# Design review: a minibinder against a Parcubacteria glycosyltransferase-like domain

The target was a glycosyltransferase subfamily 4-like N-terminal domain-containing protein from the Parcubacteria group. Its site was a mostly helical surface, rich in leucines and bordered by basic residues. The binder was a helical miniprotein of 63 residues. All structures and binding outcomes here were computed, and none was measured in an assay.

Target sequence: MKIVIATPLYPPDIGDPAPYVKELAKRLAENDEVTVVSYGRLPEKVFGASFVSIEKRHPLPLRLLRFTIALFRATRKADVLYAENGASVELPAGIVALLTKKPLVLHIGDKVAQDKAESGVLLRSIHTFAHGRARKVIQIIPKTRPEILPFTERPDAEFDAYERSWNTHIHELEEIFTHGT

Starting binder: QEFDFDGFFEFFAKNEKGFKKFEKFVLEELKEDDDDDDEDREEAKAVVEAFLSFFYDIYKKNQ

Backbone model:
Amino acid sequence: MKIVIATPLYPPDIGDPAPYVKELAKRLAENDEVTVVSYGRLPEKVFGASFVSIEKRHPLPLRLLRFTIALFRATRKADVLYAENGASVELPAGIVALLTKKPLVLHIGDKVAQDKAESGVLLRSIHTFAHGRARKVIQIIPKTRPEILPFTERPDAEFDAYERSWNTHIHELEEIFTHGT
Amino acid sequence: QEFDFDGFFEFFAKNEKGFKKFEKFVLEELKEDDDDDDEDREEAKAVVEAFLSFFYDIYKKNQ
């Protein structure tokens, strides 16, 4: 299926959800068409995925509009929009879901951004708008990659648990993208 | 912090002059950055109208 991922951060930018989105895109691209729409510059490419980035140097209104236009162009050709939370993505994603009538899956993976959504009328309105447009809202995060020590005997077991957590997460997302649950 | 909506809302959504400045800024920036493709222009216009509608609704609710 054709999947668009909207994210406020993507490598080389540092912070959540950047590493999660890169790993997600890598794994989804094995069996799906993936386009990542992000803010920043020089997105770290992943084999089999397409990338669109909006430079943060633009004034805030222009940056939001350029992101929304890029997201609209990608999503109208896609089957599903998967959006990370945060006002800079939630407002564009809600607008795009409204205009394209494509299903929106909202991922609440950033607790700080979620707490900020309760701090004022505008941020609450944006979050409420995006939440109301979402077919599904999820909060599941797979295990982080285990630290690899040079000589430990159990790095394989921890790596296996990490891989199983990701495989489960991908399977659950693809079920949601296909069936809306 | 990637986006500071609080200052934006205070100035633009609660102030008719602020909303009009925002509308004008958005329309001028899109005009200058548009490619020549007619489909691209219509898509950008649809996005701009949706943004303006969203902020106008917030403005009305807070009168």

Each candidate carried substitutions in the binder and was compared with the reference, the best design up to that point.

Candidate 1. Val47, which lay against target Thr68, Ile69 and Phe72, went to Ile, and Ile58, against target Ser125, went to Val. The pair scored above the starting design and became the reference. Ile47 kept only Phe72, while Val58 grazed Leu122 and Ser125. The binder shifted, bringing its Phe22 and Phe25 onto target Leu65, so the benefit may have come from the new seating.

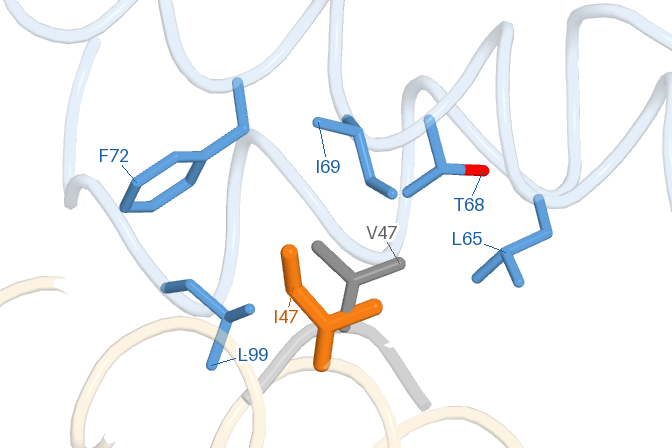
Val47 to Ile near target Thr68, Ile69 and Phe72, with the old side chain gray, the new one orange and target residues blue. Here and below, any dashes link polar atoms that lie close in one sampled model; the text goes by what most predictions agree on, which may be fewer bonds.

Candidate 2. The substitutions were Phe25 to Trp and Glu43 to Gln. Phe25 had covered target Leu62 and Leu65, and Glu43 had touched target Phe72 and formed a salt bridge with Arg76. The ranking hardly moved, and the reference stayed. Trp25 additionally reached Arg66, and Gln43 hydrogen-bonded to Arg76, perhaps standing in adequately for the charge pair.

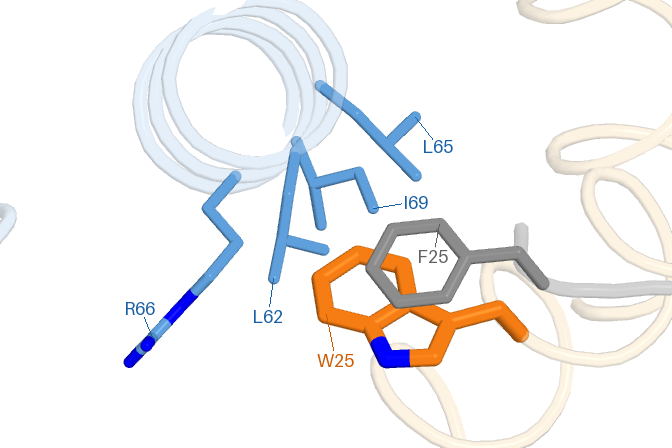
Phe25 to Trp beside target Leu62, Leu65, Arg66 and Ile69.

Candidate 3. Asp4 went to Glu, Ala13 to Leu and Val26 to Ile. Only Val26 had held a steady contact, with target Leu65. A large predicted gain made this the reference. In a shifted pose, Glu4 formed a salt bridge with target Arg63, Leu13 met Leu122, and Ile26 spanned Pro61 and Leu65. Longer side chains plausibly closed gaps, though no single substitution could be credited.

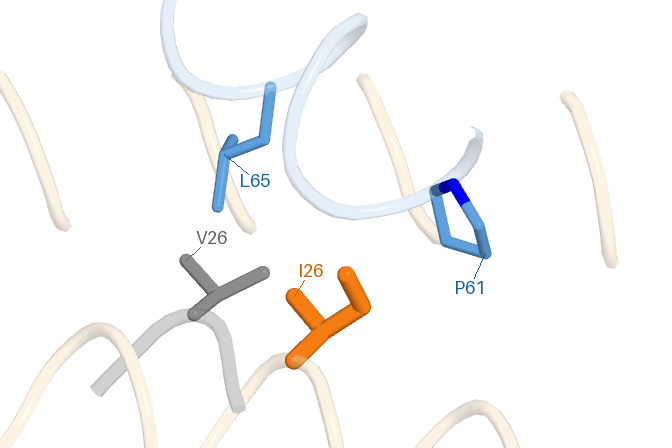
Val26 to Ile by target Pro61 and Leu65, with the old binder laid onto the new pose.

Candidate 4. Phe5 to Lys was paired with Phe55 to Leu. Phe5 had nestled among target Leu60, Leu64, Ala87, Ser88, Leu122, Leu123 and Ile126, and Phe55 against target Leu91 and Leu122. The calculation strongly disfavored the pair. Lys5 found no steady partner, Leu55 only brushed Leu122, and the binder moved, losing the salt bridge to target Arg63. A charged side chain probably suited that greasy pocket poorly, although the smaller residue at 55 may have shared the blame.

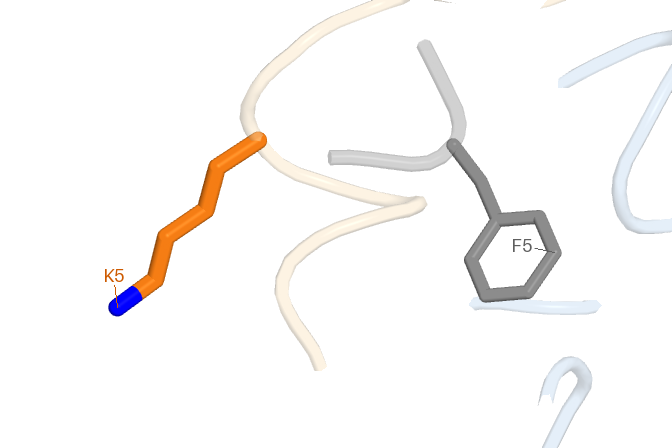
Phe5 to Lys, with the old binder laid onto the new pose and no target residue near enough to draw.

Candidate 5. Glu4 went to Lys and Glu29 to Gln. They had formed salt bridges with target Arg63 and Arg66, respectively, and Glu29 also touched target Leu62. This candidate scored level with the reference and was set aside. Lys4 skimmed Leu60, and Gln29 rested on Leu62 and Leu65. Both bridges were gone, suggesting that they contributed little, as is common for exposed ion pairs.

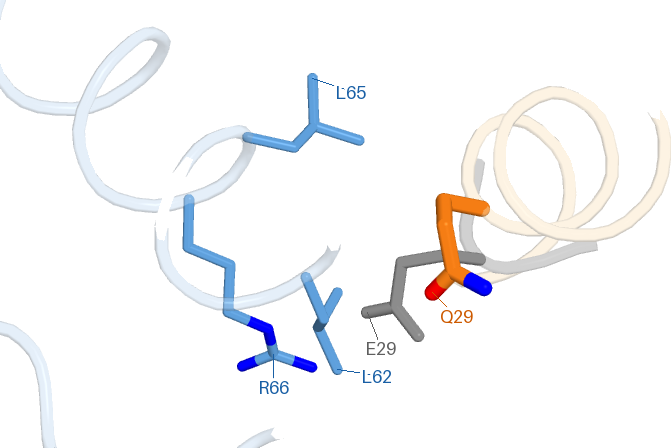
Glu29 to Gln near target Leu62, Leu65 and Arg66.

Candidate 6. Phe25, by then against target Pro59, Pro61 and Leu62, went to Leu, and Ala46, just within reach of target Leu99, went to Phe. The design outperformed the reference in silico and replaced it. Leu25 retained Pro61 and Leu62, while Phe46 lay across target Phe72 and Leu99. The ring may have helped by covering exposed nonpolar surface, but its effect was not isolated.

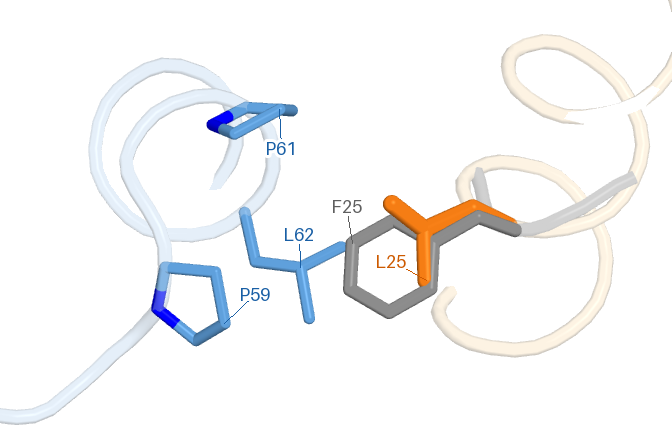
Phe25 to Leu beside target Pro59, Pro61 and Leu62.

Candidate 7. Glu4 returned to Asp, and Phe46 went to Lys. Glu4 had paired with target Arg63, and Phe46 had covered target Phe72 and Leu99. The calculation showed no clear preference, leaving the reference in place. Asp4 and Lys46 made only glancing contacts with Leu60 and Leu99, respectively, while binder Glu2 gained a salt bridge to target Lys56. Either that compensated, or the ring at 46 mattered less than its contacts implied.

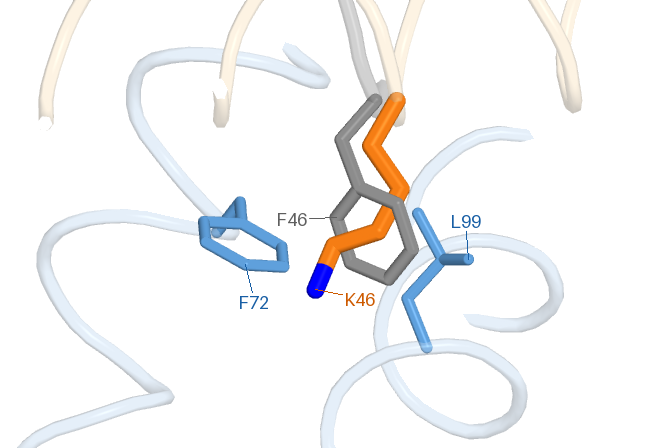
Phe46 to Lys near target Phe72 and Leu99.

Candidate 8. The substitutions were Phe8 to Tyr, Phe9 to His and Val48 to Ala. Phe8 had contacted target Leu60, Pro61, Leu64 and Leu122; Phe9, target Val121; and Val48, target Leu65. The result was a predicted loss. Tyr8 hydrogen-bonded to the Leu60 backbone but left Leu64 and Leu122, His9 touched Val121 and Leu122, and Ala48 scarcely reached Leu65. The hydrogen bond apparently could not repay the reduced nonpolar packing.

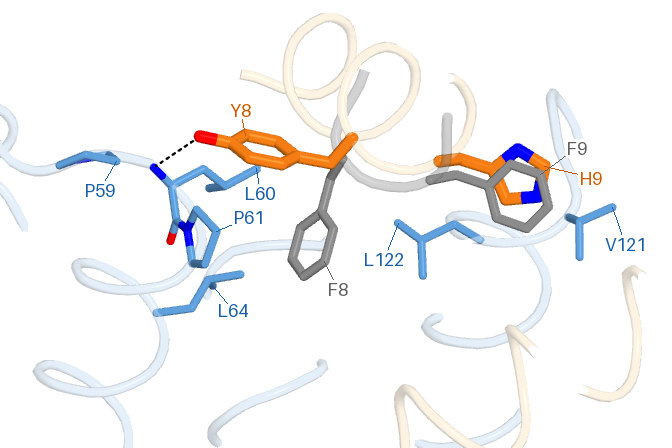
Phe8 to Tyr and Phe9 to His among target Leu60, Pro61, Leu64, Val121 and Leu122.

Candidate 9. Phe8 to Tyr, in the same leucine patch, was combined with Phe46 to Leu, at the contact with target Phe72 and Leu99. This design ranked lower than the reference. Tyr8 held only Leu60 and Pro61, and Leu46 only Leu99. Since position 46 had tolerated Lys, the tyrosine's polar hydroxyl was the likelier cause.

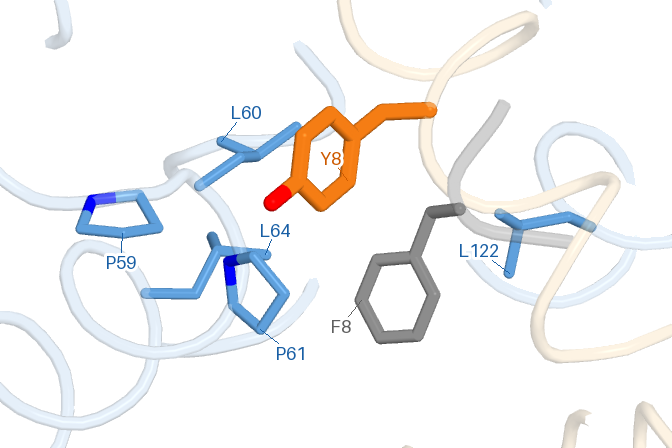
Phe8 to Tyr beside target Pro59, Leu60, Pro61, Leu64 and Leu122.

Candidate 10. Phe8, which had bridged target Leu60, Pro61 and Leu64 to Leu122, went to Met. Asp40, at the fringe of target Arg73, went to Val. The pair scored far below the reference. Met8 lost Leu122, Val40 remained marginal, and binder Phe9 and Phe12 lost target Val121 and Pro61, respectively. The first helix may have loosened, or the β-branched valine may have suited the start of the third helix poorly.

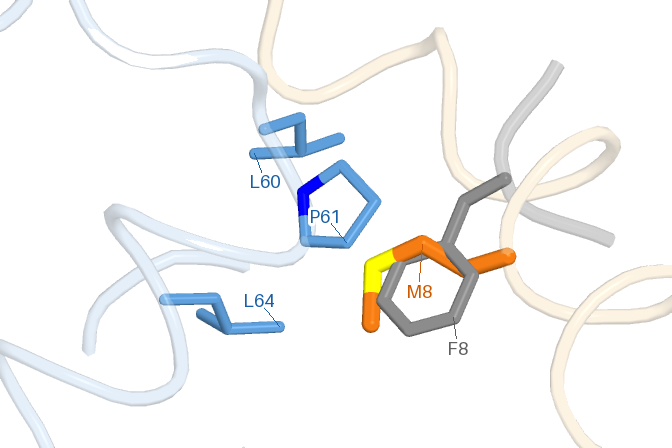
Phe8 to Met by target Leu60, Pro61 and Leu64, with the old binder laid onto the new pose.

Candidate 11. Glu2 went to Tyr, Phe8 to Trp and Phe22 to Leu. Glu2 had paired with target Lys116 and touched Leu123, Phe8 had occupied the leucine patch, and Phe22 had rested on target Pro61. The design underperformed in silico. Tyr2 met target Ala113 and Lys116 without a salt bridge, Trp8 lost Leu64, and Leu22 kept Pro61. Tryptophan may have been too bulky, though the other substitutions could also have contributed.

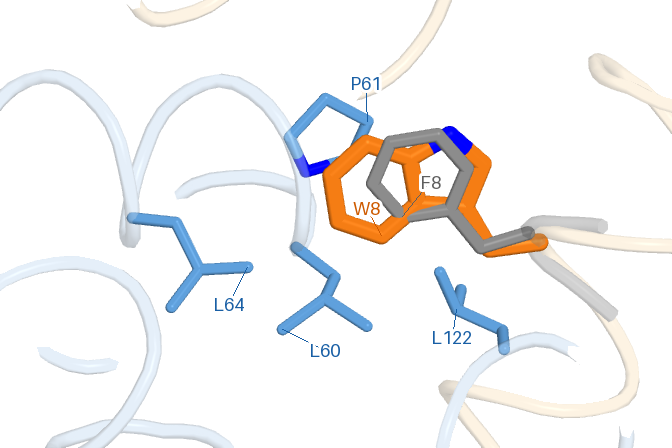
Phe8 to Trp among target Leu60, Pro61, Leu64 and Leu122.

Candidate 12. Asp40, loosely adjoining target Arg73, went to Ser, and Val58, on target Leu122, returned to Ile. The score was essentially unchanged, and so the reference stood. The Ser40 backbone hydrogen-bonded to Arg73, and Ile58 moved to target Ser125. Both peripheral positions seemed to tolerate such modest changes.

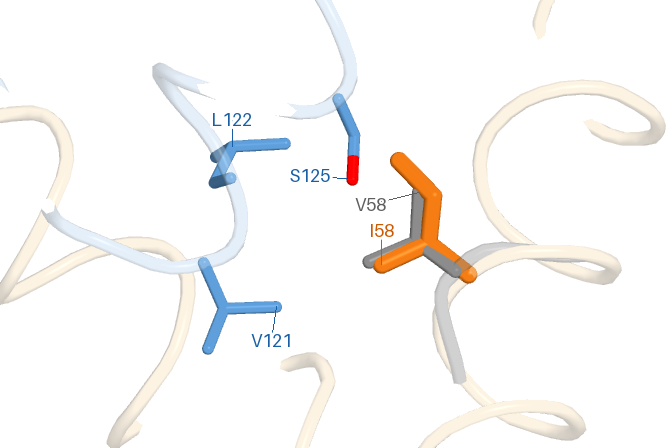
Val58 to Ile near target Val121, Leu122 and Ser125.

Candidate 13. The substitutions were Phe5 to Leu, Asp40 to Ile and Phe51 to His. Phe5 had filled its pocket, Asp40 had grazed target Arg73, and Phe51 had lain on target Leu64, Leu65 and Ile95. A large predicted loss followed. Leu5 kept only target Leu122, Ile40 stayed marginal, and the pose changed. His51 retained its neighbors, added Leu91 and hydrogen-bonded to Thr68. Losing the ring at 5 probably hurt, as in candidate 4, but burying a polar histidine may also have been costly.

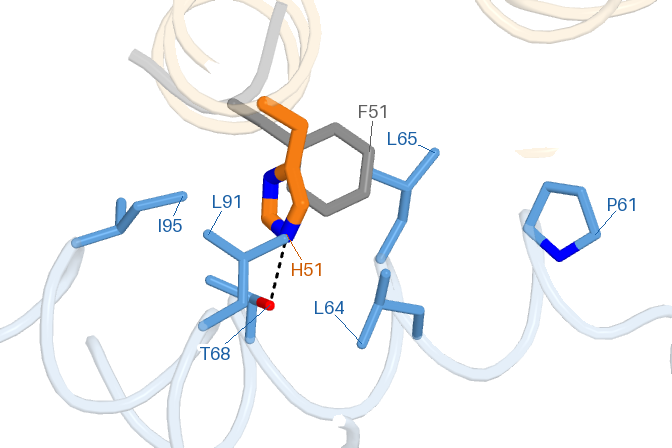
Phe51 to His among target Leu64, Leu65, Thr68, Leu91 and Ile95.

Candidate 14. Phe8, in the leucine patch, went to Leu, and Ile26, on target Pro61 and Leu65, returned to Val. This candidate ranked about even with the reference and was not kept. Leu8 lost target Leu64 but still linked Leu60 and Pro61 to Leu122, which binder Phe9 now also reached. Val26 lightly touched Leu62 and Leu65. A compact hydrocarbon spanning the patch seemed sufficient at position 8.

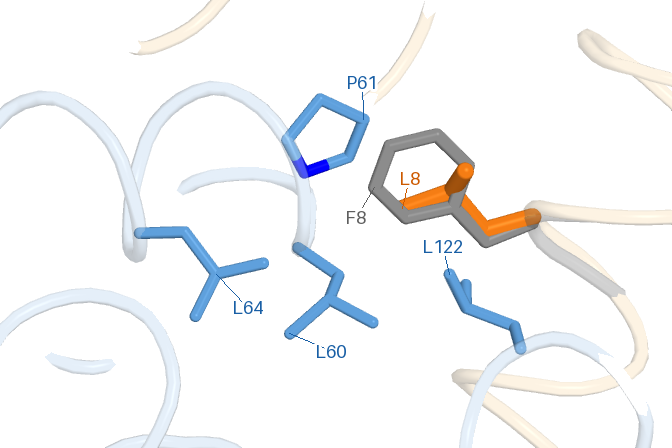
Phe8 to Leu beside target Leu60, Pro61, Leu64 and Leu122.

Candidate 15. Phe9, on target Val121, went to Leu, and Phe54, among target Leu91, Ser125, Ile126 and Phe129, went to Met. The calculation disfavored the pair. Leu9 switched to target Leu122, which binder Phe55 and Val58 lost, and Met54 kept only Leu91 and Phe129. The flexible methionine probably covered less surface than the ring had.

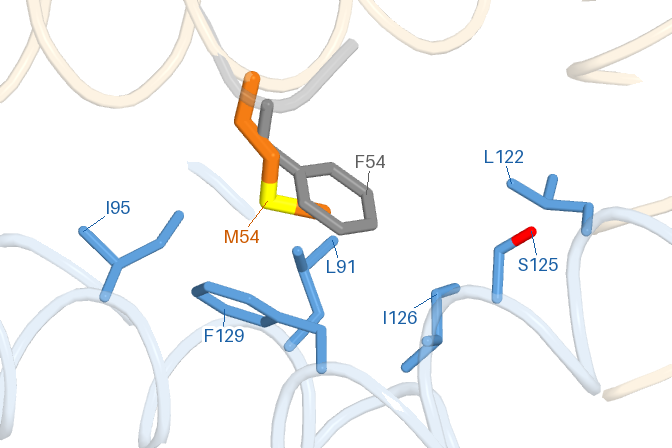
Phe54 to Met near target Leu91, Ser125, Ile126 and Phe129.

The best design overall was candidate 6, which ranked far higher than the start and had a confidently predicted interface. It carried Asp4 to Glu, Ala13 to Leu, Phe25 to Leu, Val26 to Ile, Ala46 to Phe, Val47 to Ile and Ile58 to Val.

Final binder: QEFEFDGFFEFFLKNEKGFKKFEKLILEELKEDDDDDDEDREEAKFIVEAFLSFFYDVYKKNQ

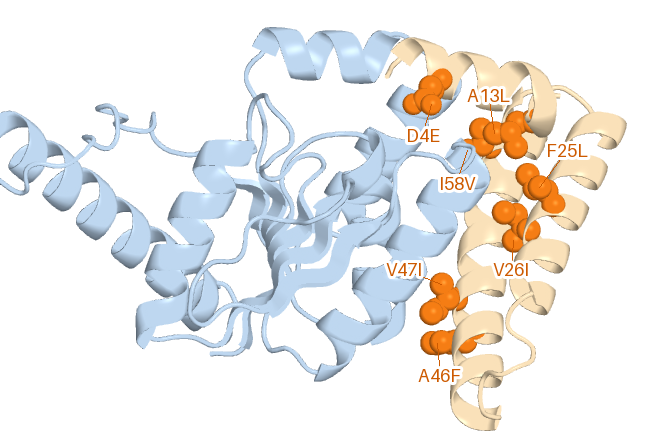
The final complex, with the target pale blue, the binder pale orange and side chains differing from the start as orange spheres.

The predictions favored broad nonpolar coverage of this target, though every substitution was tested in combination. Binder Phe5 appeared to anchor the pocket between target Leu64 and Leu122. Position 8 was best served by Phe or Leu linking target Leu60 and Pro61 to Leu122. Binder Phe51, Phe54 and Phe55 covered the surface around target Leu91 and Ile95, and aliphatic residues at 13, 25, 26 and 47 accompanied the predicted gains. Salt bridges to target Arg63, Arg66 and Arg76 looked dispensable, as did the ring at binder position 46. The calculation disfavored designs with smaller or polar replacements for Phe5, Phe51, Phe54 or Phe55, with Tyr, Trp or Met at 8, or with Val or Ile at 40.